The target is a DUF5340 domain-containing protein from Acaryochloridaceae.

Target sequence, possibly a single domain: MGIVPLPSHVHYKVLLQILERQTLPSLNPMSGEYAQAQQVVVSLRKALAHQKNLEDQCHRLERRVEHRWFLNDAPTPEQPN

Starting nanobody, numbered sequentially along the chain: QVQLQESGGGLVQAGGSLRLSCAASGRTDSLNVMGWFRQAPGKEREFVAAVWWADGNTYNADSVKGRFTISRDNAKNTVSLQMNSLKPEDTAVYYCAASKNGSPREEAADYWGQGTQVTVSS

In silico complex, binder last:
């Protein structure tokens, strides 16, 4: 069985930081745009949680997860947490 | 699918404080924003405060800014409204509301509580 490539957790965190620190503060909390941006935040947090669950499943099956920064990135056997 | 139950209303002297609570039960994982509205006799229901589940952001109506604080308890799916420096014009039925789509507007609310009376005497 080969490596299971997945996006880096940092990609999720950068998107969330932009939304929470820049996007949401630029919008009126009563506006439809703010409500939609909150939905994006919710979806990204859920997506990250699902990815972490997948990683846990992979570890239980002794399959190696590899976090990718770029589509053409070479596999890196040592990943920061 | 979601039930909201308010508590904590009552009679209080002007300048006093009350804490309202709203417990959400059922399929609460679909909720995005919860908040409070109030309706005084003969008036339209008006927005008071909201808190978003995802990031904990809050927003208060201008009429209560600095006096009311909305907060949530992540573990218990409970939203609280701490009301300080109460005035007679705060007298109203207070309703808890929740929305799945992230809008705190009255027309976007998917679920409502039964309301709890707050009366502020002078």

Nothing here was measured: all structures and outcomes are computed predictions.

Q: Round 1 makes M34S and D55L in the binder. Met34 in CDR1 has no steady target contact, while Asp55 in CDR2 lies against target Glu20 and hydrogen-bonds to target Gln38. What follows?

A: The predicted effect is positive, and this design becomes the incumbent, the best so far. Ser34 makes no steady contact either. Leu55 rests against target Glu20 and Val41, and binder Asn57 picks up a hydrogen bond to target Gln38. Trading a negative charge beside a glutamate for nonpolar contact plausibly helps, though the mutations are not tested separately.

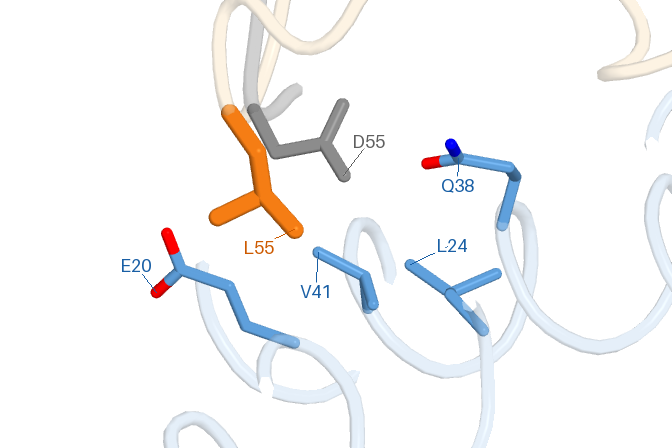
D55L with target Glu20, Leu24, Gln38 and Val41, showing the old side chain in gray, the new one in orange and target residues in blue. The close-ups each come from a single predicted structure, whose polar contacts are dashed; the description keeps to bonds found in a majority of the models.

Q: Round 2 pairs Y59R with S103D. Binder Tyr59 in CDR2 covers target Pro29 and Met30, and Ser103 in CDR3 grazes target Ala35. How does the pair fare?

A: Predicted affinity falls sharply, so the incumbent stays. The variant cannot be placed reliably on the target. Both mutations bring charge to nonpolar surface, and either could be responsible.

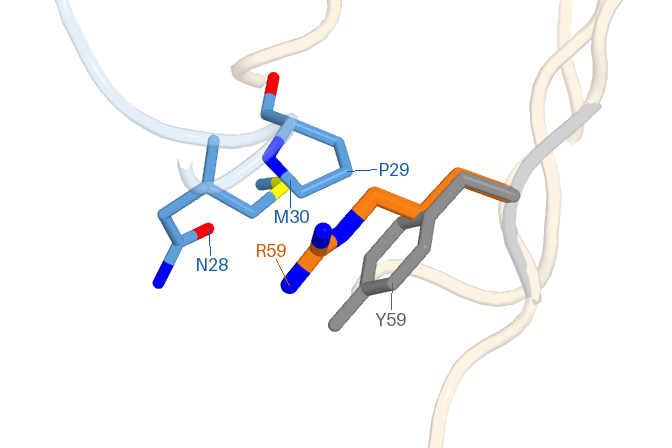
Y59R near target Pro29 and Met30, overlaid on the incumbent's pose.

Q: Round 3 brings N32V and N57Q. Binder Asn32 in CDR1 brushes target Gln38, Gln39 and Val42, while Asn57 in CDR2 hydrogen-bonds to target Tyr34 and Gln38. What is the result?

A: The pair is computed to be strongly favorable, and both mutations join the incumbent. Val32 settles against target Val42, and Gln57 keeps the bond to Gln38 but not to Tyr34. A snug contact between valines may explain the gain, although the longer reach of glutamine could also contribute.

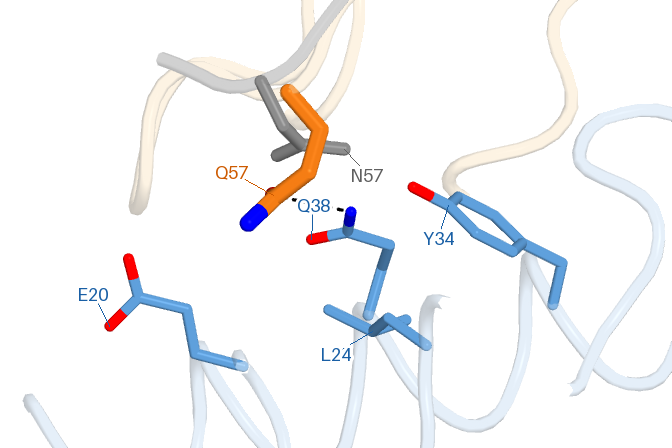
N57Q with target Glu20, Leu24, Tyr34 and Gln38.

Q: Round 4 tries V32S and G102A. Binder Val32 sits against target Val42, and Gly102 in CDR3 skims target Ala35 and Gln39. Which way does the prediction move?

A: Predicted affinity falls, and neither mutation is kept. Ser32 only brushes target Gln39 and Val42, while Ala102 makes fuller contact with target Ala35 and Gln39. The weakened nonpolar contact at position 32 is a likely cost, but the added methyl at 102 may carry its own.

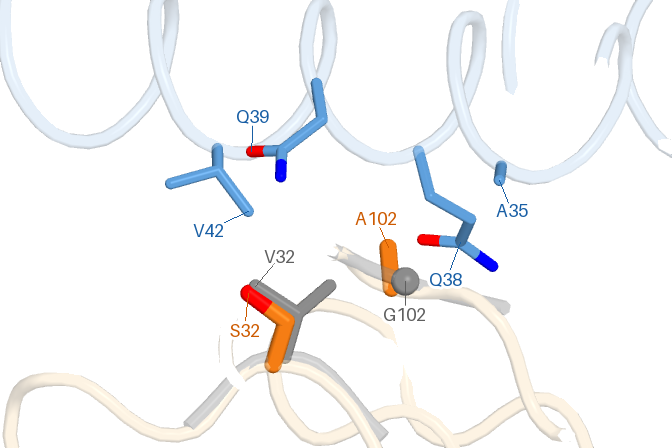
G102A and V32S with target Ala35, Gln38, Gln39 and Val42.

Q: Round 5 combines L55D and Q57L. Binder Leu55 touches target Glu20 and Val41, and Gln57 hydrogen-bonds to target Gln38. What happens?

A: The predicted effect is negative, and the incumbent stands. Asp55 bonds to target Gln38 again, Leu57 meets target Leu24, and the backbone of binder Ala54 bonds to target Arg45. However, Asp55 loses Val41 and puts a like charge close to Glu20, while Leu57 gives up its hydrogen bond. These costs seem to outweigh the new contacts.

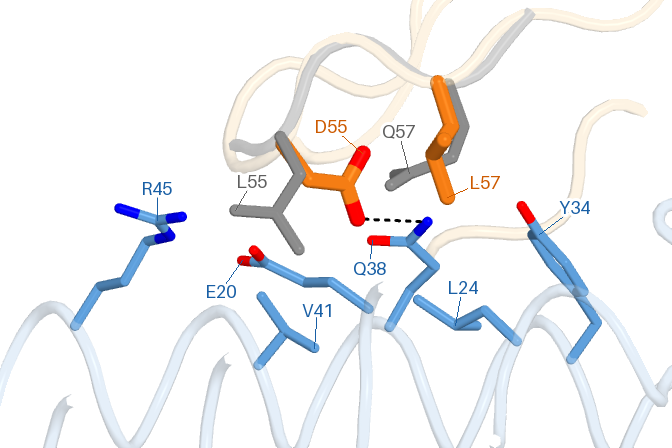
L55D and Q57L with target Glu20, Leu24, Tyr34, Gln38, Val41 and Arg45.

Q: Round 6 makes G102S and R105H in the binder's CDR3. Gly102 lightly touches target Ala35 and Gln39, and Arg105 hydrogen-bonds to the backbone of target Met30. What do they do?

A: They are computed to be highly unfavorable and are dropped. No dependable binding arrangement emerges. Histidine may be too short to make arginine's bond, or serine may disturb a loop shape that glycine allows.

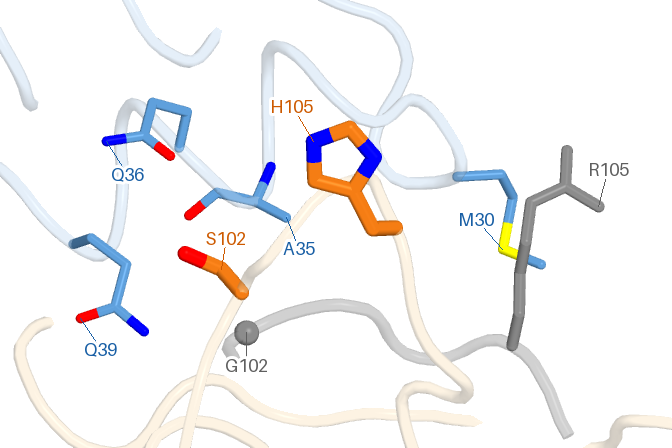
G102S and R105H near target Met30, Ala35 and Gln39, overlaid on the incumbent's pose.

Q: Round 7 tests S103R alone. Binder Ser103 has just a glancing contact with target Ala35. How does arginine fare there?

A: Predicted affinity falls steeply, leaving the incumbent in place. The complex becomes uncertain. A long, charged side chain may find no room where CDR3 approaches the target helix.

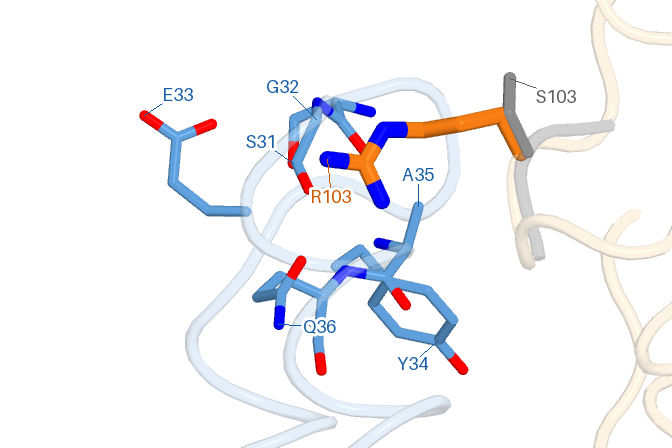
S103R near target Glu33, Tyr34, Ala35 and Gln36, overlaid on the incumbent's pose.

Q: Round 8 makes S103T, adding a methyl group to the binder serine that grazes target Ala35. What is the effect?

A: The predicted effect is strongly negative, with no trustworthy placement, and Ser103 stays. Its light contact does not explain this sensitivity. Since threonine keeps the hydroxyl and adds no charge, tight space or loop shape may be the constraint.

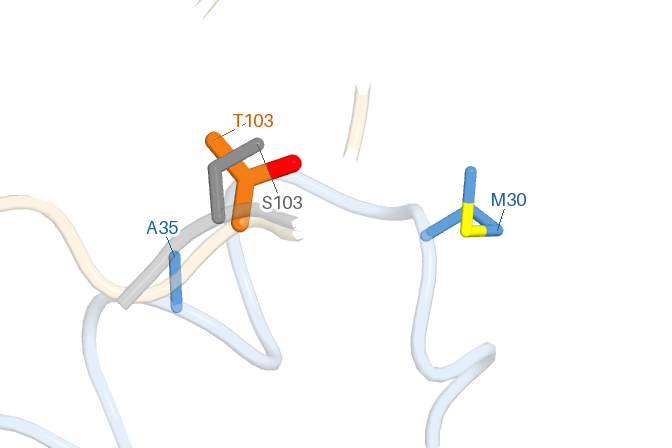
S103T with target Met30 and Ala35.

Q: Round 9 joins V32L and G102E. Binder Val32 rests on target Val42, and Gly102 passes close to target Ala35 and Gln39. What comes of it?

A: A large fall in predicted affinity leaves the incumbent unchanged. The model finds no convincing complex. Both residues grow, so crowding at either site is possible, and glutamate also adds a charge that may be hard to accommodate.

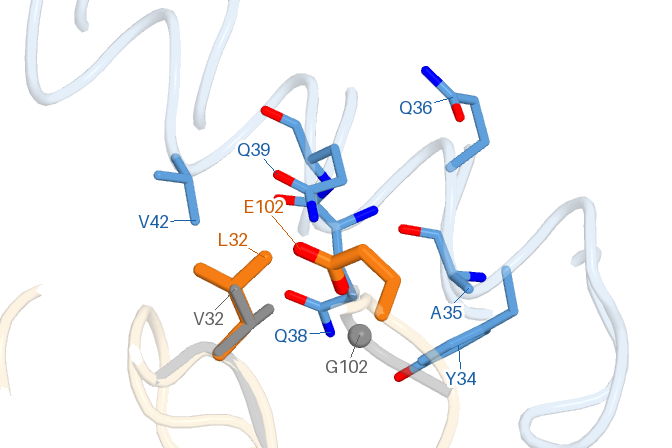
G102E and V32L near target Ala35, Gln39 and Val42, overlaid on the incumbent's pose.

Q: Round 10 makes S103V and P104S. Binder Ser103 brushes target Ala35, and its CDR3 neighbor Pro104 lies against target Met30. How do these compare with the incumbent?

A: The pair is computed to be very unfavorable and is set aside. The binder's position is unresolved. Valine branches like the threonine of round 8, while losing proline removes a nonpolar ring and a backbone restraint. Either might suffice.

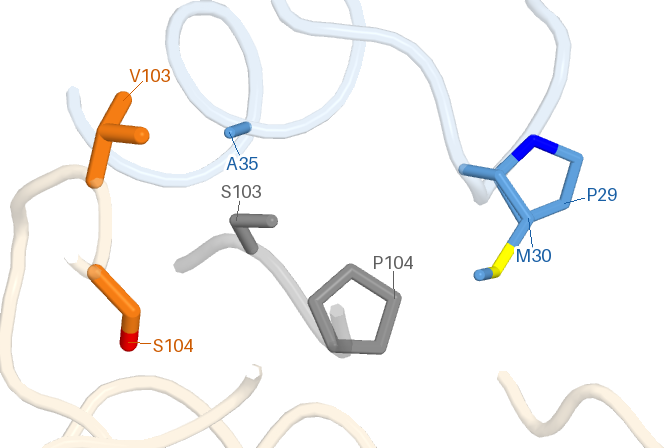
P104S and S103V near target Pro29, Met30 and Ala35, overlaid on the incumbent's pose.

Q: Round 11 introduces Q57P and G102Y. Binder Gln57 hydrogen-bonds to target Gln38, and Gly102 skims target Ala35 and Gln39. What is predicted?

A: Predicted affinity falls a long way, and the incumbent remains. No reliable fit is found. Proline cannot make glutamine's side-chain bond and may distort CDR2, while tyrosine probably needs more space than position 102 offers.

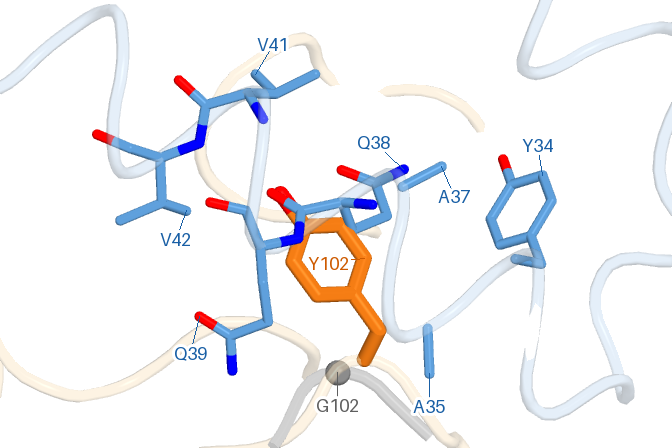
G102Y near target Ala35, Gln38, Gln39 and Val42, overlaid on the incumbent's pose.

Q: Round 12 makes only W52V. Binder Trp52 in CDR2 lies across target Pro29, Tyr34 and Gln38. What does valine do here?

A: Its predicted effect is heavily negative, so tryptophan is retained. The variant has no well-defined position on the target. Valine presumably cannot span the surface that the broad indole ring covers.

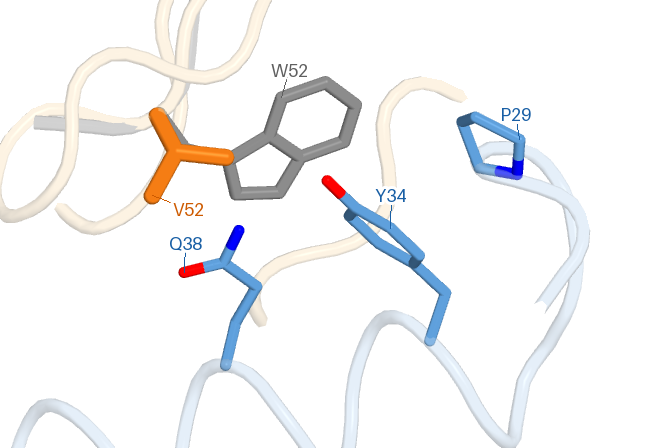
W52V near target Pro29, Tyr34 and Gln38, overlaid on the incumbent's pose.

Q: Round 13 couples V32L with R105V. Binder Val32 contacts target Val42, and Arg105 bonds to the backbone of target Met30. What is the outcome?

A: The combination is computed to be strongly unfavorable and is discarded. The docking is again uncertain. Valine cannot supply arginine's hydrogen bond, and leucine may fit poorly at 32. Both also echo earlier pairs, but neither position is changed alone, so the blame cannot be assigned.

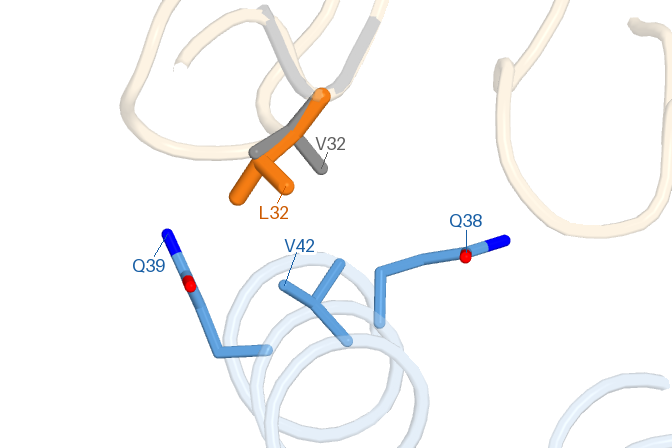
V32L near target Gln38, Gln39 and Val42, overlaid on the incumbent's pose.

Q: Round 14 tests W52F, putting a different aromatic ring where binder Trp52 meets target Pro29, Tyr34 and Gln38. How does it fare?

A: Predicted affinity falls sharply, and the incumbent holds. No credible complex forms in the model. Together with round 12, this suggests that the site needs tryptophan's particular size and shape, beyond just a nonpolar or aromatic group.

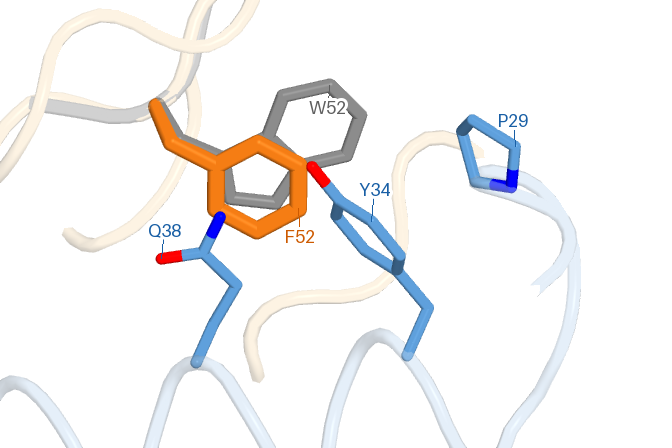
W52F near target Pro29, Tyr34 and Gln38, overlaid on the incumbent's pose.

Q: Round 15 makes Q57G and P104L. Binder Gln57 bonds to target Gln38, and Pro104 rests against target Met30. What results?

A: The predicted effect is large and negative, and neither is adopted. The binder cannot be positioned with confidence. Glycine removes the bonding side chain, and leucine, though nonpolar, lacks proline's rigidity. Either or both loops may be unsettled.

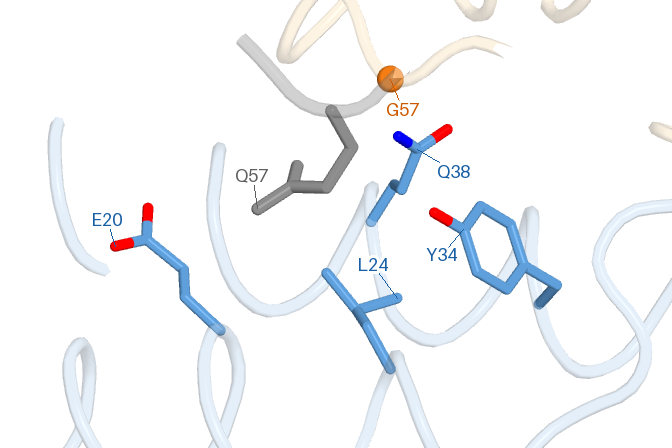
Q57G with target Glu20, Leu24, Tyr34 and Gln38.

Q: Round 16 makes A54V. Binder Ala54 in CDR2 is in light contact with target Val41 and Arg45. What does valine change?

A: Predicted affinity rises, and this variant becomes the incumbent. Val54 nestles against target Val41, Val42 and Arg45. Its extra methyl groups probably fill space along the helix, meeting the valines and perhaps the nonpolar stem of the arginine.

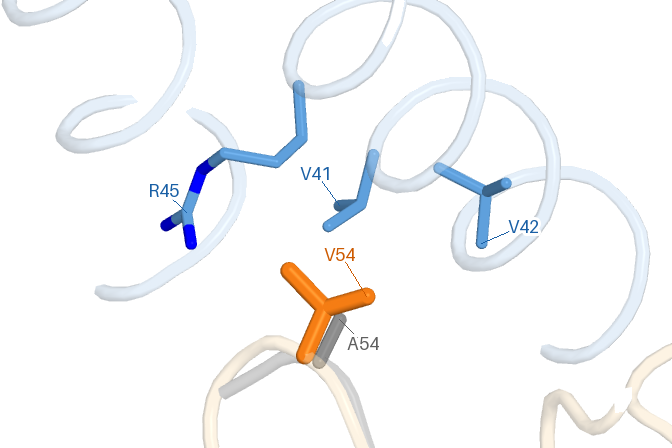
A54V with target Val41, Val42 and Arg45.

The round 16 design is the best overall, carrying N32V, M34S, A54V, D55L and N57Q. Its predicted affinity is far above the starting design's, and its interface is modelled with confidence.

Final sequence: QVQLQESGGGLVQAGGSLRLSCAASGRTDSLVVSGWFRQAPGKEREFVAAVWWVLGQTYNADSVKGRFTISRDNAKNTVSLQMNSLKPEDTAVYYCAASKNGSPREEAADYWGQGTQVTVSS

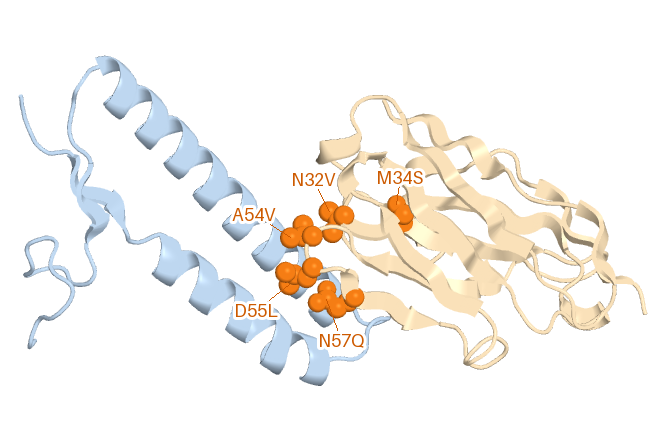
The final complex, with the target in pale blue, the binder in pale orange and side chains that differ from the start as orange spheres.

The predictions favor nonpolar side chains of modest size against the target's helical Val41 and Val42, supplied by binder Val32, Val54 and Leu55. Around target Tyr34 and Gln38, they favor binder tryptophan at 52 and a hydrogen-bonding glutamine at 57. Binder Tyr59 covers the target loop at Pro29 and Met30, Pro104 also meets Met30, and the backbones of Lys100 and Asn101 bond to target Gln39.

In CDR3, the predictions favor keeping small residues, Gly102 and Ser103, next to target Ala35, along with Pro104 and Arg105, although only position 103 is tested alone. They argue against an acidic residue at binder position 55 beside target Glu20, a smaller side chain in place of Trp52, and even slight extra bulk at 103.